The target is the SPOR domain-containing protein from Pseudomonas.

Target sequence: MKGIIVMTCFAVALVGCSEEREVRNAVSEKLKDPGSATFQNEREVRKGLYCGEVNAKNSFGGYTGFQPYIVVNREERGLDAIVGDIEPWVVEGACQPDKLPKGVIAFMPIKPDAPDPSTSTPYWVTRVSVAGRSEWLLSNLEELHYPVFTEKSGDGVLRIFVGPWKKRESAEAQLAMLRVEMGVDGFVMMYKN

Starting binder sequence: MSSFTATDFAKLVFDADIDLAELIRLYRAFEKANDPDDPETQRQLRRMRFYFFQYLGLNLEKQ

The predicted pose of the binder on its target:
Amino acid sequence: MKGIIVMTCFAVALVGCSEEREVRNAVSEKLKDPGSATFQNEREVRKGLYCGEVNAKNSFGGYTGFQPYIVVNREERGLDAIVGDIEPWVVEGACQPDKLPKGVIAFMPIKPDAPDPSTSTPYWVTRVSVAGRSEWLLSNLEELHYPVFTEKSGDGVLRIFVGPWKKRESAEAQLAMLRVEMGVDGFVMMYKN
Amino acid sequence: MSSFTATDFAKLVFDADIDLAELIRLYRAFEKANDPDDPETQRQLRRMRFYFFQYLGLNLEKQ
């Protein structure tokens, strides 16, 4: 019947084999001589973002020293790795969080809150000023993954909103991002559920 | 000759099955193809760096 009790040892190996082994494999796939690779300063800087350094033999059989690597867990797309020849701004931004420009997080897309039809709690949105550019603007917002939705007014004018969120601060952050990235303006307002 | 912009870079960040190496290659290609003293070049490069960090953040938010 079974080496099932022997499979208990696999549970320990699976802990060691989990994301850490997958990260090393993804890095090793970028190397000329994966079998010679040694790793140091391995860490998960944020959930799904891995940094460290690797040293392996080049095509001439010599070690050239530790090179930085970055690995991102793309979930369904797998692990995505870069190794060596990485600009300082990339390594500093990804791997040294205290050096990340403070504005970067404020401009990240903020996942919208799902409206709850069982409550009357208002939500916050950014209404975007379209100034006769509604099709262009909507297309770009959708392509940039802004959480956009639209309403058509009685006069046929398309209203473009970003959101919704439970927090006003989220709508304000998205308005700031719109001003910087798209050169468009708007305003924060409450949105009835 | 290239009309590639930071908006095109952003579309790749959000829509395409593109990897980190290709995003960095496109950044470098833009940097090489454009005048570093042109303020517009620097604006586009800043936007590309911003969207690169969005790429990292998008994967983190799925966690």

All structures and binding outcomes here are predicted by computation, and none is measured in an experiment.

## Mutant 1

Problem: What do L20->Y in helix 2, Y55->E in helix 3 and Q63->E in the tail do to the starting binder?

Solution: Predicted binding is much weaker, so the start is kept. The mutant cannot be placed reliably. Originally, binder L20 rests against target V72, D80 and I82, while binder Y55 hydrogen-bonds to target R74 and D80. Tyrosine may crowd the first site, and target D80 may repel the glutamate at the second.

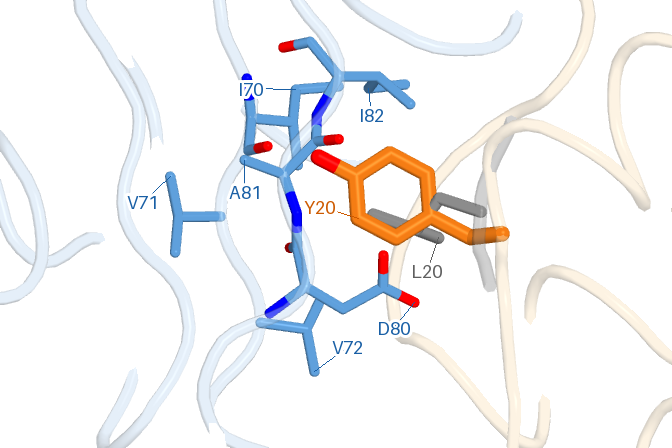
L20->Y is overlaid on the earlier pose near target V72, D80 and I82, with the old side chain gray, the new one orange and target residues blue. Only one of the repeated predictions is pictured each time, with dashes for its possible hydrogen bonds; the description keeps to bonds found in a majority of the models.

## Mutant 2

Problem: How does the binder respond to F53->I and N59->S, both in helix 3?

Solution: The pair is predicted to be tolerated, with no gain, and is not adopted. Binder I53 still touches target W89 and G93 but misses L100 and V104, and binder position 59 has little contact to lose. A shifted pose adds a salt bridge from binder D19 to target R77, which may compensate.

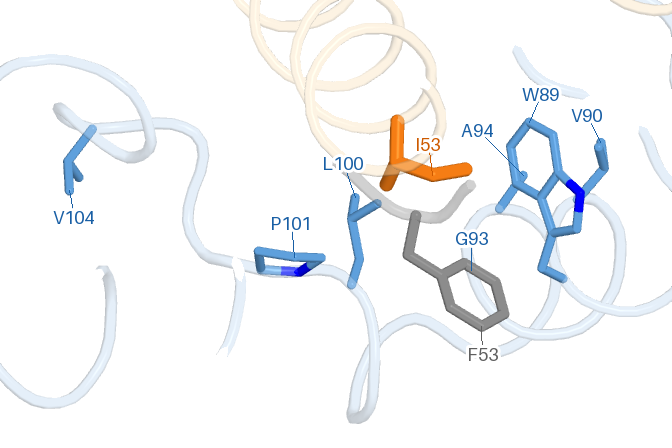
F53->I is shown with target W89, G93, L100 and V104.

## Mutant 3

Problem: What follows from R28->Y in helix 2 and F50->Y in helix 3?

Solution: Predicted affinity falls, and the start stays ahead. Binder R28 forms salt bridges with target D85 and E87, which a neutral tyrosine cannot replace. Meanwhile the ring at binder position 50 moves from target F107 to M108 and P109. The lost charge pairing is a plausible cause, although the edits are not separated.

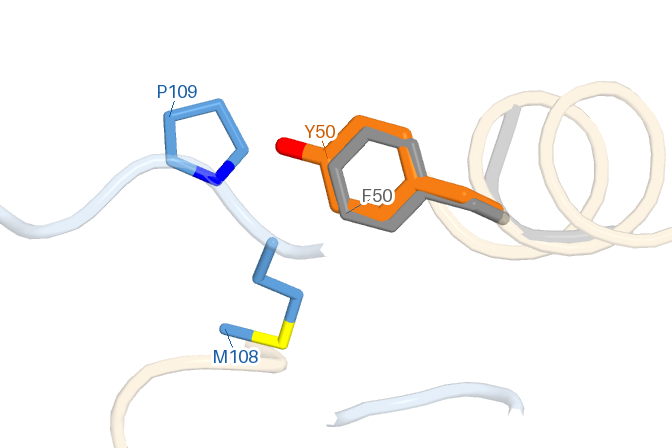
F50->Y appears beside target M108 and P109, with the old binder overlaid on the new pose.

## Mutant 4

Problem: What is the effect of Y27->N in helix 2 with F53->E in helix 3?

Solution: The edits are predicted to be severely damaging and are dropped. No dependable pose emerges. Both original binder rings lie against target W89, so smaller polar replacements probably strip that tryptophan of its hydrophobic partners.

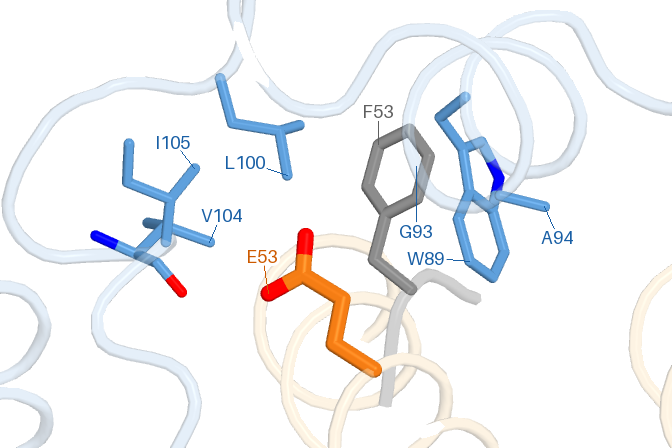
F53->E is drawn among target W89, G93, L100 and V104.

## Mutant 5

Problem: How do I18->Y in a loop, L20->Y in helix 2 and Q63->W in the tail fare together?

Solution: Predicted affinity falls sharply, and none is kept. In the start, binder I18 and L20 use their backbones to hydrogen-bond to target R74 and D80, respectively. The mutant's placement is uncertain, so the fate of those bonds is unknown. A second large loss involving L20->Y suggests a poor fit for the ring, without proving it.

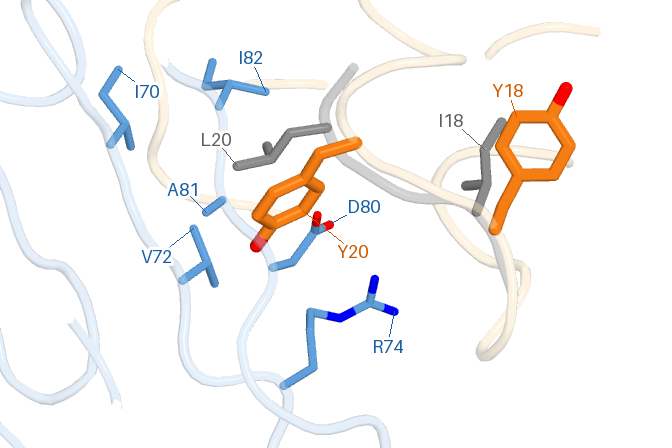
L20->Y and I18->Y are overlaid on the earlier pose near target V72, R74, D80 and I82.

## Mutant 6

Problem: What happens when helix 3 carries F50->R and F53->Y?

Solution: Predicted binding is about the same, so the start remains the best design so far. Binder R50 gains hydrogen bonds to target Y146 and the F107 backbone. Binder Y53 retains the old packing and bonds to the backbone of target W89. The new bonds may only repay the cost of taking polar groups out of water.

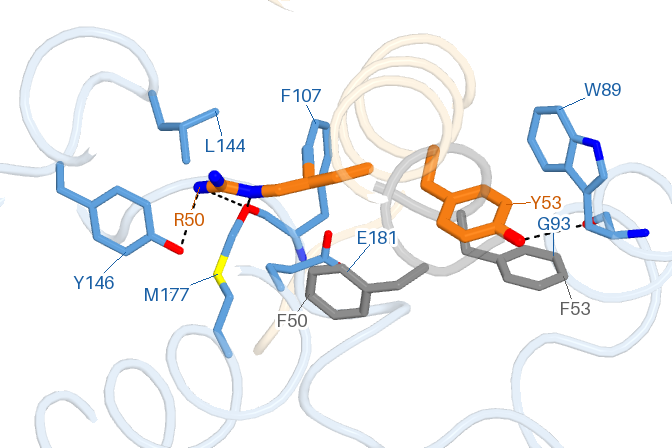
F53->Y and F50->R are shown with target W89, F107, Y146 and E181.

## Mutant 7

Problem: Where do L20->M in helix 2 and Q54->F in helix 3 leave the binder?

Solution: Predicted binding is stronger, and this becomes the best design so far. Binder M20 keeps leucine's contacts and also reaches target I70 and A81, perhaps because its flexible, unbranched chain follows the surface well. Binder Q54 only grazes the target, whereas F54 lies against target K111 and P112. The pose also shifts, bringing binder I24 onto target V90. Either edit could contribute, and both carry forward.

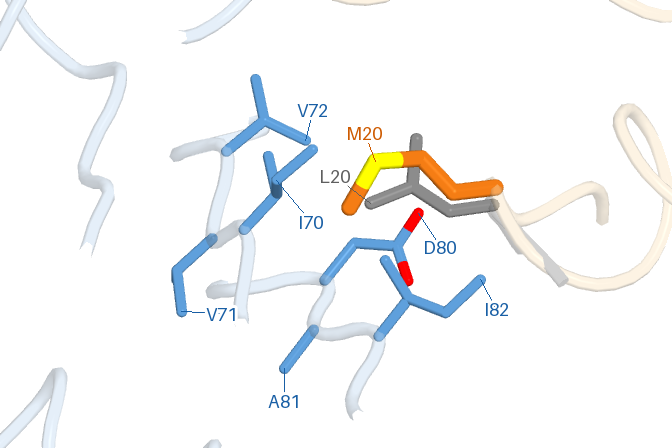
L20->M appears with target I70, V72, A81 and I82, with the old binder overlaid on the new pose.

## Mutant 8

Problem: What comes of M20->I in helix 2 and L58->Y in helix 3?

Solution: Predicted affinity falls steeply, so both are discarded. The complex has no trustworthy model. Branched isoleucine may fit poorly where binder M20 spans target I70 and I82, and tyrosine may be too bulky where binder L58 meets target R46 and L100.

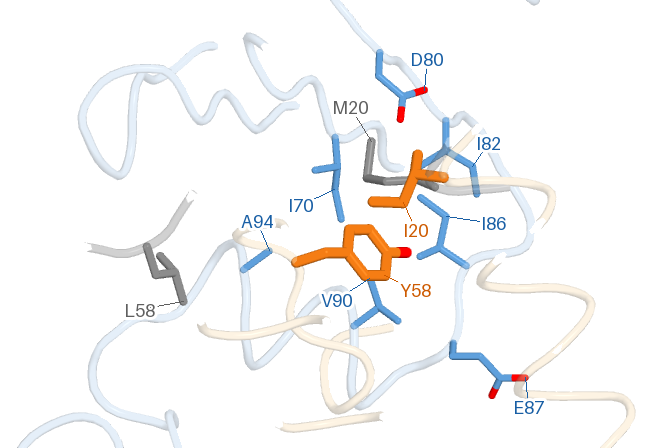
M20->I and L58->Y are overlaid on the earlier pose near target I70, I82, V90 and A94.

## Mutant 9

Problem: How does the binder take K11->N in helix 1, Y27->I in helix 2 and K62->L in the tail?

Solution: The set is predicted to be tolerated, leaving the best design so far unchanged. Binder I27 still leans on target W89, suggesting that a nonaromatic hydrophobic group can serve there. Binder position 11 loses target P115 while binder L62 finds target I105, and these changes may cancel.

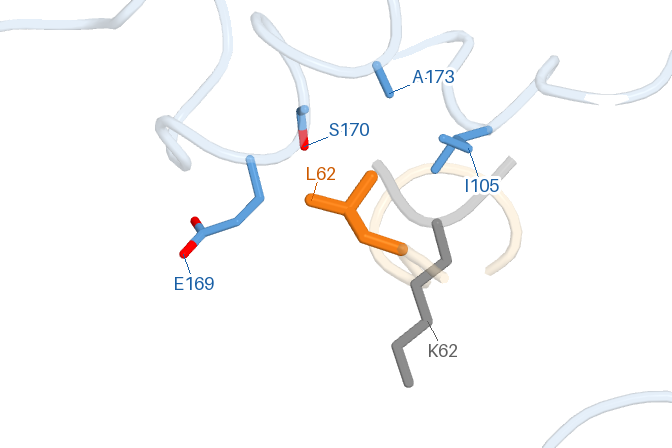
K62->L is shown near target I105, E169 and A173, with the old binder overlaid on the new pose.

## Mutant 10

Problem: What results from Y27->I in helix 2 plus F52->Y and F53->A in helix 3?

Solution: Predicted binding is far weaker, and the edits are dropped. All three original rings touch target W89, and the mutant has no reliable pose. Since Y27->I is tolerated in mutant 9, suspicion falls on the others. Alanine removes most of the side chain covering target W89 and G93, while binder Y52 may push a hydroxyl into a nonpolar contact.

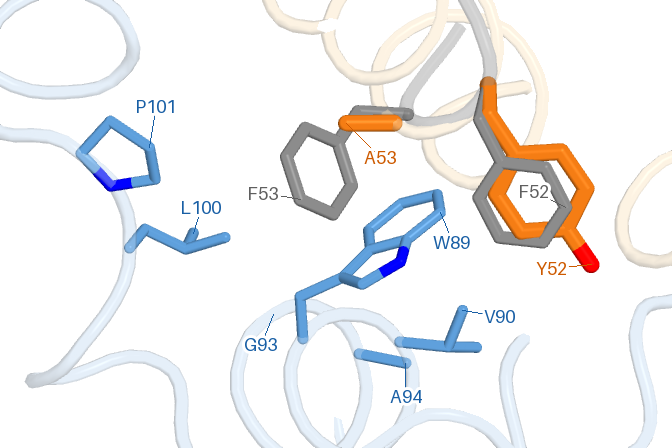
F53->A and F52->Y are overlaid on the earlier pose beside target W89, V90 and G93.

## Mutant 11

Problem: What do R46->K and F50->V do in helix 3?

Solution: Predicted affinity holds steady, and neither is adopted. Binder position 46 only brushes the target in either form. Binder V50 gives up the ring's contacts with target H145, Y146 and P147, but the pose adjusts and binder F54 gains target F107. A ring at position 50 therefore seems dispensable.

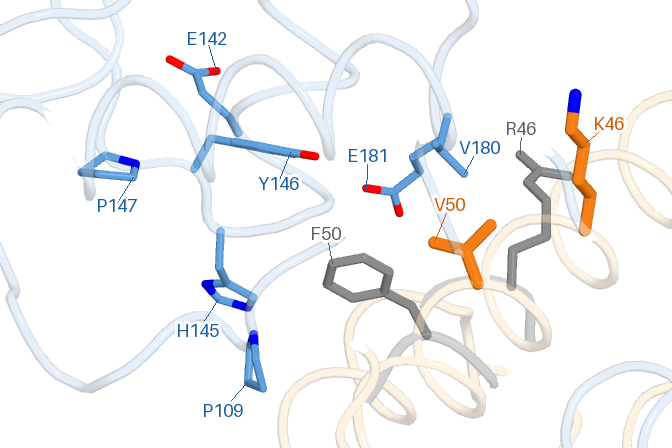
F50->V and R46->K are drawn with target E142, H145, Y146, P147 and V180.

## Mutant 12

Problem: How does Y27->F in helix 2 combine with L56->D in helix 3?

Solution: The combination is predicted to be highly damaging and is not kept. No convincing pose is found. Phenylalanine preserves the ring that meets target W89, making L56->D the likelier cause. Binder L56 sits against target A94, where an aspartate's charge would probably be costly to bury.

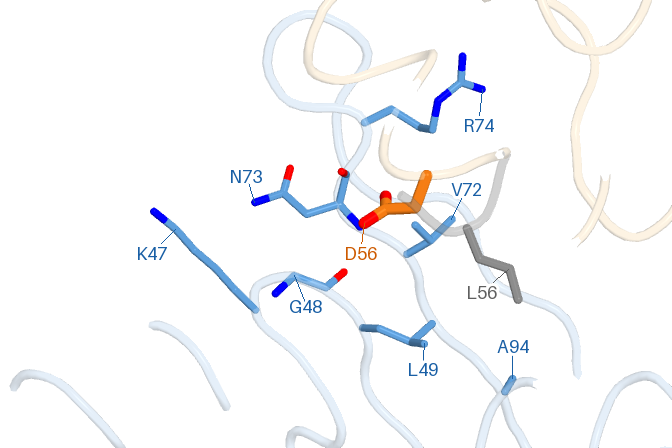
L56->D is overlaid on the earlier pose near target L49, V72 and A94.

## Mutant 13

Problem: What happens with Y27->F in helix 2 alongside F53->Y and F54->S in helix 3?

Solution: Predicted binding is essentially unchanged, so mutant 7 stays in place. Binder F27 keeps its contact with target W89, supporting the suspicion about L56->D. Binder Y53 adds a hydrogen bond to the target W89 backbone, while binder S54 trades target K111 and P112 for M108. Binder Y55 lets go of target R74, and the gains and losses appear to balance.

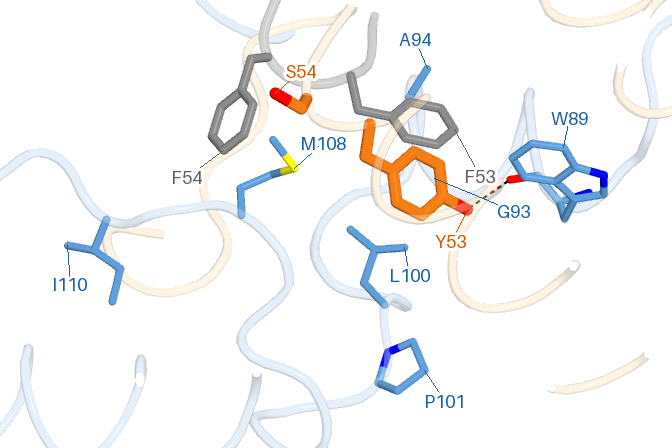
F53->Y and F54->S are shown with target W89, G93, L100 and M108.

## Mutant 14

Problem: What is the outcome of M20->L in helix 2 and L58->R in helix 3?

Solution: Predicted binding is weaker, and both are set aside. Binder L20 does not reach target I70 or A81, and binder R58 loses the leucine's contacts with target R46 and L100. Repulsion from target R46 may play a part. In the shifted pose, binder Y55 also loses its hydrogen bond to target D80.

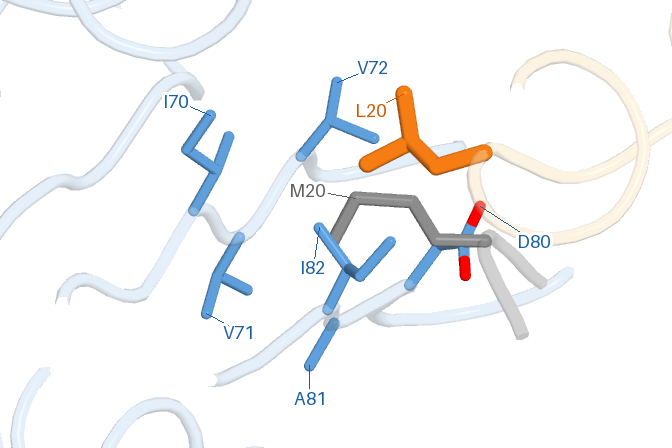
M20->L is drawn with target I70, V72, A81 and I82.

## Mutant 15

Problem: How does helix 3 fare with R43->K, F54->V and Y55->W?

Solution: The set is predicted to be advantageous, and all three edits enter the best design so far. Binder K43 and V54 make no lasting contact, and binder W55 lies against target R74 without tyrosine's hydrogen bonds. These local changes do not explain the gain. It may come from the shifted pose, in which binder D17 forms a salt bridge with target R77 and binder N59 hydrogen-bonds to target R74.

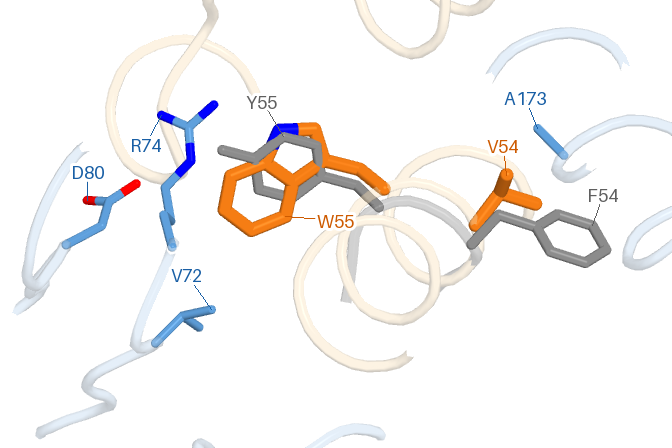
Y55->W and F54->V appear with target V72, R74 and D80, with the old binder overlaid on the new pose.

## Mutant 16

Problem: What follows from D15->E in helix 1, D17->H in the adjoining loop and L56->A in helix 3?

Solution: Predicted affinity falls a long way, so none is kept. Binder position 15 has no stable contact either way, but H17 loses the aspartate's salt bridges to target R74 and R77. Binder A56 touches target G93 and R46 in place of L49, V72 and A94. Both lost charge pairing and reduced hydrophobic packing could matter.

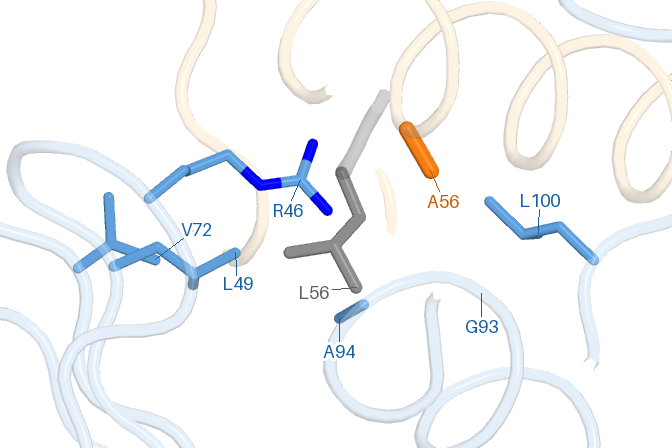
L56->A is shown among target R46, L49, V72, G93 and A94.

## Mutant 17

Problem: What do I24->S and R28->L in helix 2 do together with R47->Y in helix 3?

Solution: They are predicted to be damaging and are dropped. Binder S24 loses the packing against target V90, and binder L28 cannot form salt bridges with target D85 and E87. Binder Y47 gains contacts with target P115, P147 and G163, apparently too little to compensate.

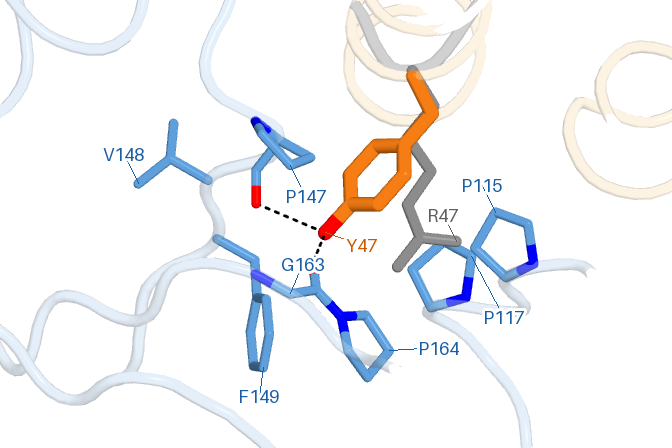
R47->Y appears near target P115, P147 and G163, with the old binder overlaid on the new pose.

## What the predictions favor

The best design overall is mutant 15, with far stronger predicted binding than the start. Its net edits are L20->M, R43->K, Q54->V and Y55->W.

Final binder sequence: MSSFTATDFAKLVFDADIDMAELIRLYRAFEKANDPDDPETQKQLRRMRFYFFVWLGLNLEKQ

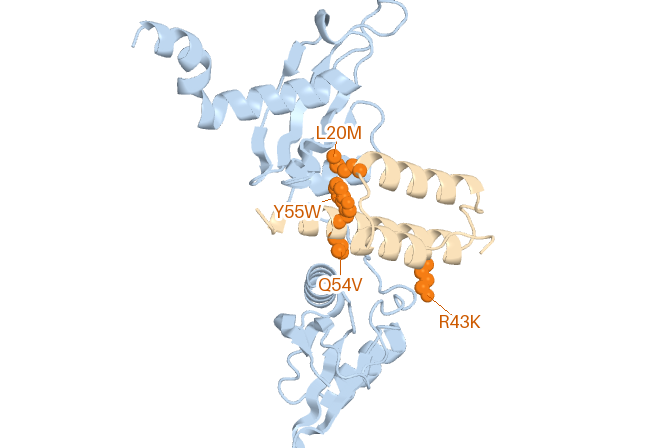
The final complex shows the target in pale blue and the binder in pale orange, with side chains that differ from the start as orange spheres.

The predictions favor hydrophobic side chains at the heart of the interface. Flexible binder M20 suits the target strands carrying I70, V72 and I82, and binder L56 spans target L49, V72 and A94. Binder I24, Y27, F52 and F53 cover the target helix around W89 and V90, with positions 27 and 53 accepting isoleucine, phenylalanine or tyrosine.

They also favor complementary charges: an acid at binder position 17 for target R74 and R77, and arginine at binder position 28 for target D85 and E87. An aromatic ring at binder position 55 suits target R74, while binder positions 50 and 54 are more permissive.

Because the edits come in groups, the warnings are inferences. On the binder, the predictions argue against tyrosine or isoleucine at 20, alanine or an acid at 53 or 56, and removing the charge at 17 or 28.